Side-chain edits at the interface of a nanobody with a bacterial MoaD/ThiS family protein

The starting design was a 121-residue nanobody (VHH) modelled against a bacterial MoaD/ThiS family protein, with each chain numbered sequentially.

Target: MLTVRLTPHLKRFFPVPDEVQVDATTLPEMVQRLDDLWPGLGFYVVDERGALRENVAIWVDGTRLLDRSRFGEPVRDGAVVHVMQALSGG

Starting design: QVQLVESGGGLVQAGGSLRLSCAASGFTSSQKVVHWYRQAPGKEREWVAAIIWISGKPHYADSVKGRFTISRDNAKNTVYLQMNSLKPEDTAVYYCNVLEYDSYGEIYEYWGQGTQVTVSS

This is the structural model for those sequences.
């Protein structure tokens, strides 16, 4: 079970709460669970091939995911994941 | 130019069926999701159903599950909402909504004009 925090920017498009709990053990699984809850939300995080978008930043328990090859690795139960897209911050 | 044109609304008796269409044009990305929303008088807009364009995976609100079916026709760039076993509670203006994502994941939102569905008892 992961606690996911999303940026307020997404509230323009999806009725997302400030945080949501999802039953996932990896970040790609987390993305799928979010997309199941709010169809289309997954494309905020990954492209059509399931790859993490280059301009998306993810923090797991306050530590930024810097090595994107680790996107598919297991995440501890109860982790807090923060996801943000830096498009307008460029 | 992106355009969304809904059609298929009308007056129908309870228990009846309607098929709504949302014809889409002008999209430059396959990364899109199509939603149907509805808004009844005096109520907030309510999400009804969605389809992920690439996969064709459908999603439904609990209130319509089992009665409504969303589908798409790639050749016609059209999304359908088949509404069966209609109830007076389904009376609303139905809106087609598309979220289109660019290569950076930036979201562009488009709305159709809406089509009225009226279900008489």
């Amino acid at each position: 079970m992961l606690t996911v925090r999303l940026t307020p920017h997404l509230k323009r498009f999806f009725p997302v709460p400030d945080e949501v709990q999802v039953d996932a053990t990896t970040l790609p699984e987390m993305v799928q669970r979010l997309d199941d809850l709010w169809p289309g939300l997954g494309f905020y995080v990954v492209d059509e091939r399931g790859a993490l978008r280059e301009n998306v930043a993810i923090w797991v328990d306050g530590t930024r995911l810097l090595d994107r090859s680790r996107f598919g690795e297991p995440v501890r139960d109860g982790a807090v994941v923060h996801v943000m897209q830096a498009l307008s911050g460029g | 130019q992106v355009q969304l044109v809904e059609s298929g609304g009308g007056l129908v008796q309870a228990g009846g069926s309607l098929r709504l269409s949302c014809a889409a044009s002008g999209f430059t990305s396959s990364q899109k999701v199509v939603h149907w929303y509805r808004q009844a008088p005096g109520k907030e807009r309510e999400w009804v159903a969605a389809i992920i364009w690439i996969s064709g995976k459908p999603h439904y609100a609990d209130s319509v599950k089992g009665r409504f079916t969303i589908s798409r026709d790639n050749a016609k760039n059209t999304v359908y909402l088949q509404m069966n076993s209609l109830k007076p509670e389904d009376t609303a203006v139905y809106y087609c909504n598309v979220l289109e994502y660019d290569s950076y994941g930036e979201i562009y939102e488009y709305w159709g004009q809406g089509t009225q569905v009226t279900v008489s008892s």

The binder gathered Val33, His35, Trp47, Ala50, Ile52 and His59 around the target's loop residue Pro39. Its CDR3 lay against the target's Phe13, Phe14 and Phe43 and made backbone hydrogen bonds to Arg53, Asn55 and Gln85. Binder Gln31 reached target Glu48 and Arg53, while binder Lys57 paired with target Asp36.

All structures and effects were computed, not measured. Each candidate was compared with the template, the best design up to that point. Edits always refer to binder residues.

Ile54Asn + Asp102Glu underperformed the starting design in silico. In CDR2, Ile54 had rested against the target's Glu48, and in CDR3, Asp102 had bonded through its backbone to Arg53. The candidate could not be placed reliably, leaving it unclear whether the polar amide or the longer acid was responsible.

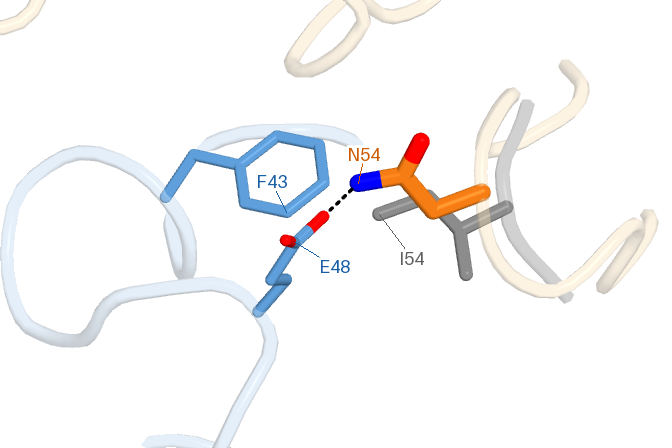
Ile54Asn near target Phe43 and Glu48, with the old side chain gray, the new one orange and target residues blue. Each close-up shows one of several predicted models, with close polar atoms joined by dashes; the text counts only contacts that most of the models share.

Glu109His greatly reduced predicted binding. This CDR3 glutamate had lain against the target's Phe13, and no dependable pose emerged with histidine. Since the edit stood alone, the position evidently mattered, although that contact did not reveal whether charge or shape was at issue.

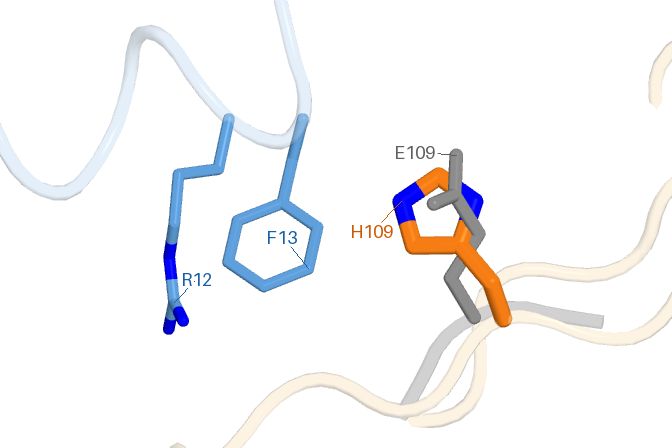
Glu109His beside target Arg12 and Phe13.

Tyr104Ser improved predicted binding and became the template. Both residues bonded to the target's Asn55 through the CDR3 backbone, so the aromatic ring was dispensable for that contact. A small side chain may have fitted more easily, but the unchanged bond did not explain the gain.

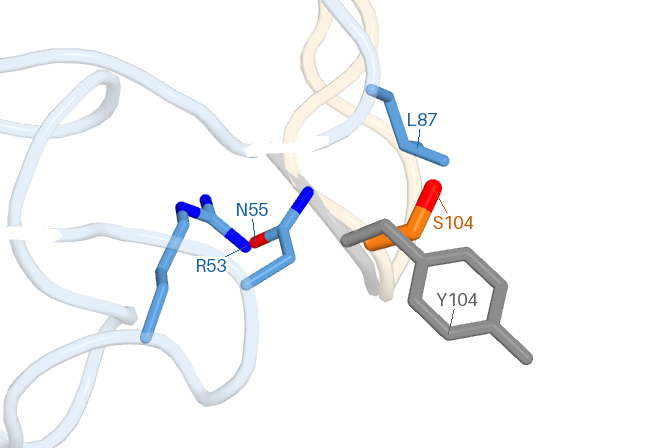
Tyr104Ser with target Arg53, Asn55 and Leu87.

With Ser30Asp + Gln31Glu + Ser104Tyr, predicted binding was reduced. In CDR1, Asp30 lost serine's faint contact with the target's Glu48. Glu31 formed a salt bridge with Arg53, but also brought negative charge close to Glu48 and no longer touched Phe43. Tyr104 bonded through its backbone to Asn55 and Gln85, yet it reversed the preceding improvement, so the new acids were not necessarily at fault.

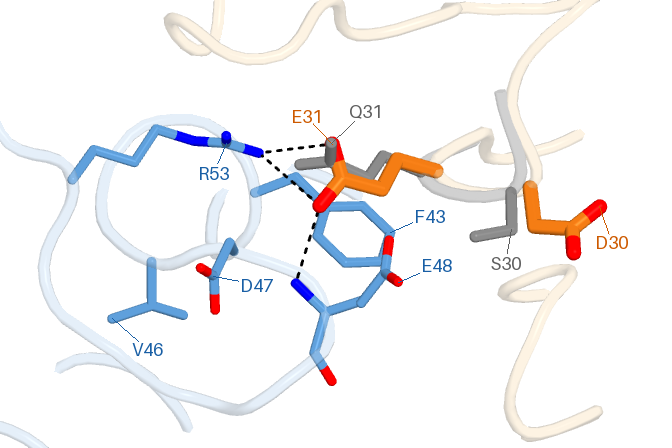
Gln31Glu and Ser30Asp near target Asp47, Glu48 and Arg53.

Ile52Glu + Gly105Pro underperformed severely in silico. Ile52 had covered the target's Pro39 and Phe43, and Gly105 had made a backbone hydrogen bond to Gln85. The modelled pose became uncertain. A charge against nonpolar surface could have been costly, as could proline, which stiffens a loop and lacks a backbone NH.

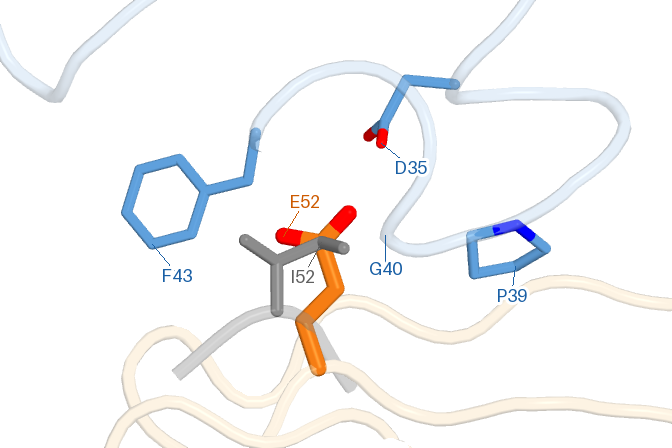
Ile52Glu with target Asp35, Pro39 and Phe43.

Predicted binding also fell sharply with Ser30Thr + Tyr101Arg. Ser30 had only grazed the target's Glu48, whereas Tyr101 of CDR3 had bonded to the Gly40 backbone and nestled against Gly40, Phe43 and Tyr44. No trustworthy pose remained. Putting a flexible cation in this aromatic patch was a plausible cause, though not an isolated one.

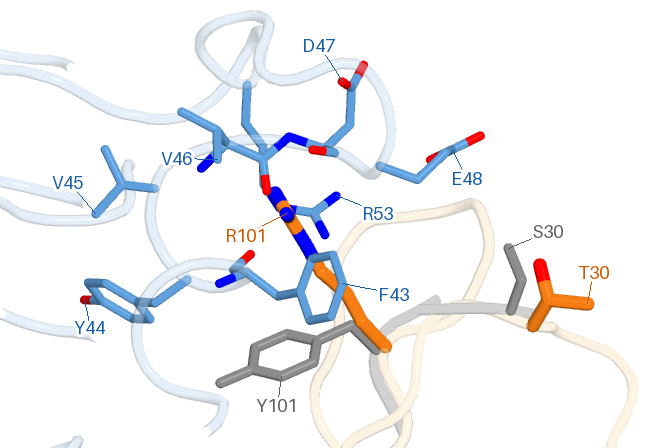
Tyr101Arg and Ser30Thr, overlaid on the template's pose, with target Phe43, Tyr44 and Glu48.

Ile52Val + Ile54Pro + Tyr101Trp underperformed by a wide margin in silico. Val52 kept the target's Phe43 but lost Pro39, while Pro54 touched Phe43 as well as Glu48. Trp101 reached Phe14 but gave up Tyr44 and the hydrogen bond to Gly40. Binder His35 also stopped packing against Pro39, and Ser103 lost its bond to Arg53, suggesting a disturbance beyond the edited sites.

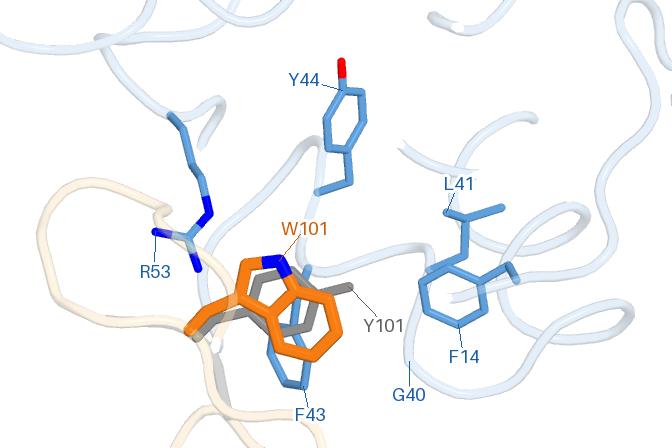
Tyr101Trp among target Phe14, Gly40, Phe43 and Tyr44.

Lys32Met reduced predicted binding. Lysine and methionine alike made only glancing contact with the target's Phe43, so the contacts offered no explanation for the cost of removing this CDR1 charge.

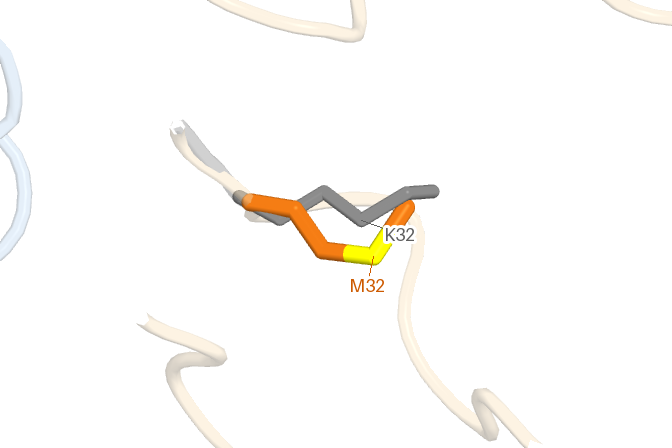
Lys32Met, with no target residue close enough to be drawn.

For Ser30Thr + Lys57His, predicted binding was much reduced. Neither new residue held a persistent contact with the target. The salt bridge from Lys57 in CDR2 to the target's Asp36 disappeared, and binder Gln31 lost Phe43. Histidine, shorter and mostly uncharged, was probably a poor substitute for lysine, although Thr30 may have contributed.

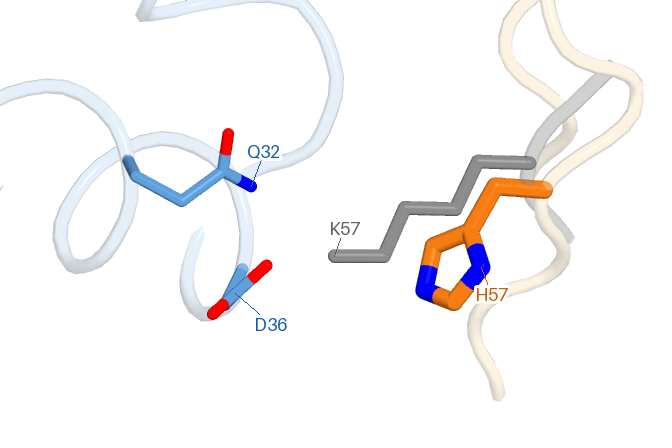
Lys57His near target Gln32 and Asp36.

Tyr101Gly + Ser104Val + Ile107Val fell far short of the template in silico. The edits removed the ring lying against the target's Gly40, Phe43 and Tyr44, added branching beside the backbone bond to Asn55, and shortened the side chain touching Phe13. With no credible pose to inspect, loss of CDR3 packing was only a likely explanation.

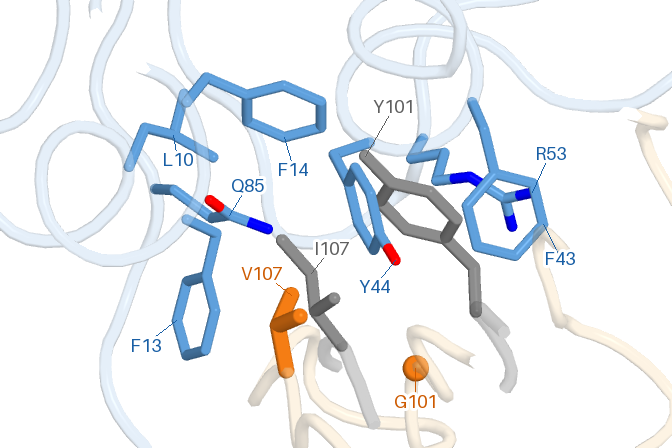
Tyr101Gly and Ile107Val with target Phe13, Phe14, Phe43 and Tyr44.

Val33Asn caused a large reduction in predicted binding. The CDR1 valine had sat against the target's Pro39 and Gly40, and the candidate found no convincing placement. This single edit suggested a need for nonpolar surface, since an amide enclosed there would shed water with few hydrogen-bond partners in return.

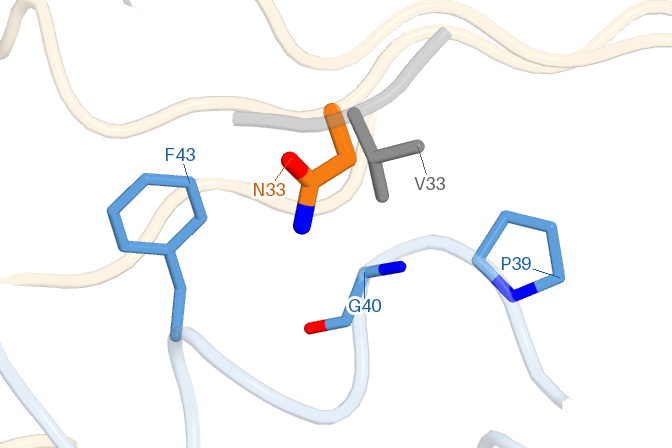
Val33Asn facing target Pro39, Gly40 and Phe43.

His59Leu + Ser104Leu + Ile107Leu strongly underperformed in silico. In the template, His59 of CDR2 had touched the target's Asp36 and Pro39, Ser104 had bonded to Asn55, and Ile107 had met Phe13. The pose was again unresolved. Leucine at all three sites was not tolerated, but the cost could not be divided among them.

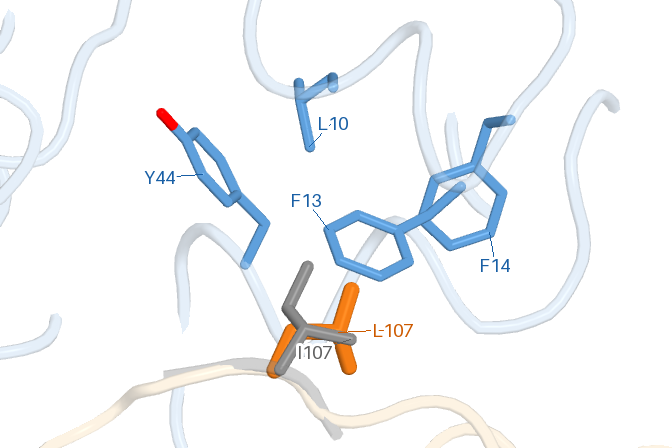
Ile107Leu, overlaid on the template's pose, with target Leu10, Phe13, Phe14 and Tyr44.

Ser30Arg + Ile52Asn + Ile54Val outperformed the template in silico and replaced it. Arg30 turned a marginal contact with the target's Glu48 into a salt bridge. Asn52 retained Phe43 but released Pro39, Val54 touched both Phe43 and Glu48, and binder Val33 gained Phe43. Meanwhile, binder Gln31 lost its hydrogen bond to Glu48, and Leu99 left Phe13. The new charge pair and the rearranged packing could each have helped.

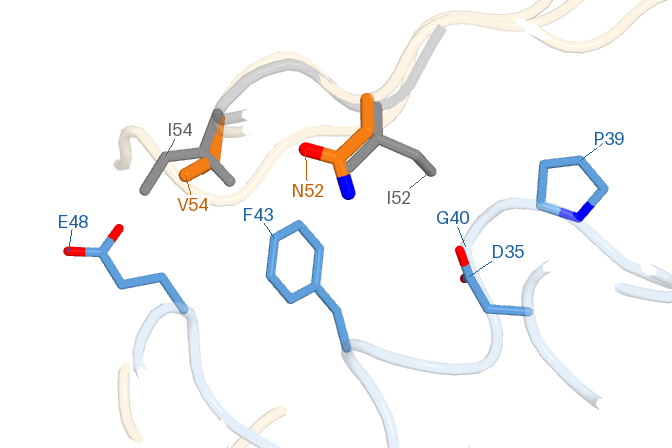
Ile52Asn and Ile54Val with target Pro39, Phe43 and Glu48.

Gln31Glu + Ser103Gln improved predicted binding, and both edits were carried forward. Glu31 replaced a hydrogen bond to the target's Arg53 with a salt bridge, bonded to the Glu48 backbone and added contact with Asp47, despite approaching both acids with a like charge. Gln103 preserved the CDR3 backbone bond to Arg53. Glu31 had earlier underperformed alongside Asp30 and Tyr104; Arg30 may now have offset the local negative charge, although Gln103 could also have supplied the gain.

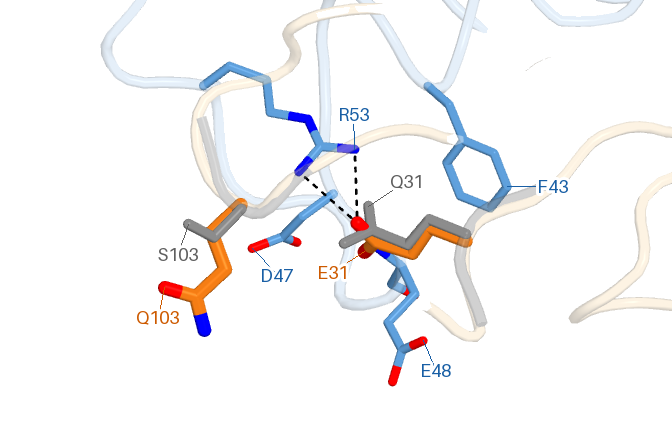
Gln31Glu and Ser103Gln with target Asp47, Glu48 and Arg53.

Arg30Gly + Asn52Thr reduced predicted binding considerably. Glycine removed the side chain that had paired with the target's Glu48, and threonine altered the one against Phe43. No reliable pose was obtained. The result was consistent with a useful Arg30 salt bridge, without proving it.

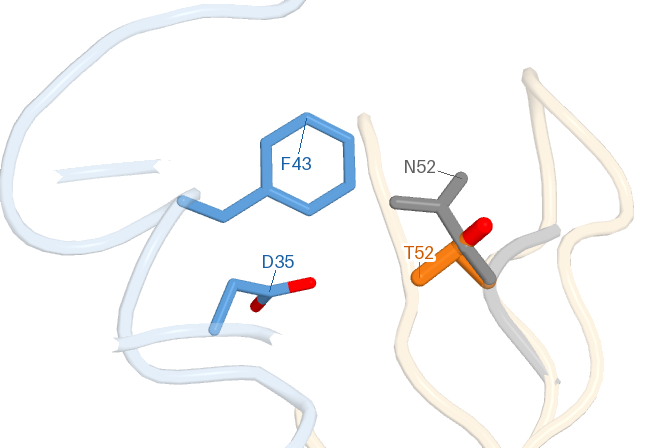
Asn52Thr, overlaid on the template's pose, with target Asp35 and Phe43.

Glu31Lys + Lys57Glu underperformed heavily in silico. Lys31 paired with the target's Glu48 but faced the positive Arg53, while Glu57 traded a salt bridge for proximity to the negative Asp35 and Asp36. Binder Arg30 and Val54 lost Glu48, and Asp102 lost Arg53. Repulsion at either or both sites probably outweighed the new salt bridge and the packing regained by binder Val33 on Pro39 and Leu99 on Phe13.

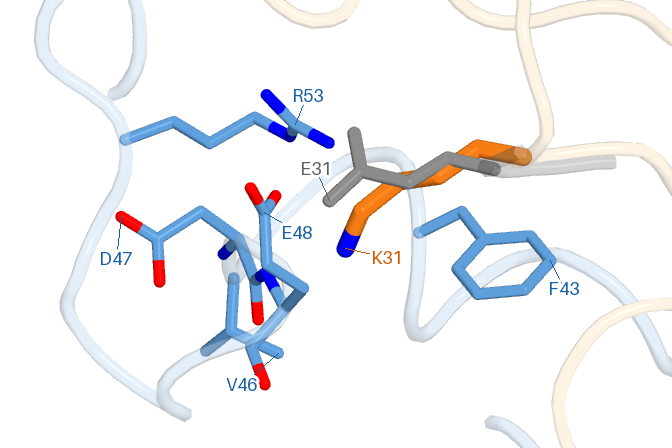
Glu31Lys near target Asp47, Glu48 and Arg53.

The best design overall carried Ser30Arg + Gln31Glu + Ile52Asn + Ile54Val + Ser103Gln + Tyr104Ser. It far outperformed the starting design in silico, and its interface was predicted with confidence.

Final design: QVQLVESGGGLVQAGGSLRLSCAASGFTSREKVVHWYRQAPGKEREWVAAINWVSGKPHYADSVKGRFTISRDNAKNTVYLQMNSLKPEDTAVYYCNVLEYDQSGEIYEYWGQGTQVTVSS

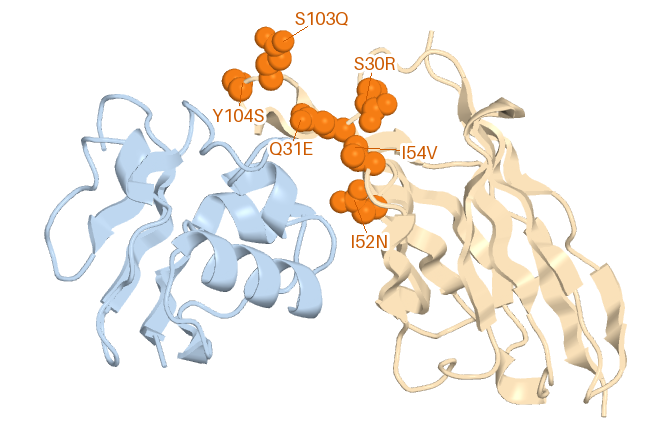
The final complex, with the target pale blue, the binder pale orange and side chains differing from the start shown as orange spheres.

Taken together, the predictions favored close packing over the target's Pro39, Gly40, Phe43 and Tyr44, with nonpolar valine at binder position 33, a hydrogen-bonding tyrosine at 101, and His35, Trp47, Ala50 and His59 around Pro39. Compact Asn52 and Val54 were accommodated beside Phe43, while Leu99, Ile107 and Glu109 covered the target's Phe13 and Phe14. Around this core they favored complementary charges: binder Arg30 for target Glu48, Glu31 for Arg53 and Lys57 for Asp36. Binder positions 102 and 103 held Arg53 through their backbone, and position 104, beside Asn55, did better with serine than tyrosine.

Single edits argued against asparagine at binder position 33, histidine at 109 and methionine at 32. Replacing Tyr101 or Lys57, or reversing the charges at 31 and 57, also appeared best avoided, though that evidence came only from combined edits.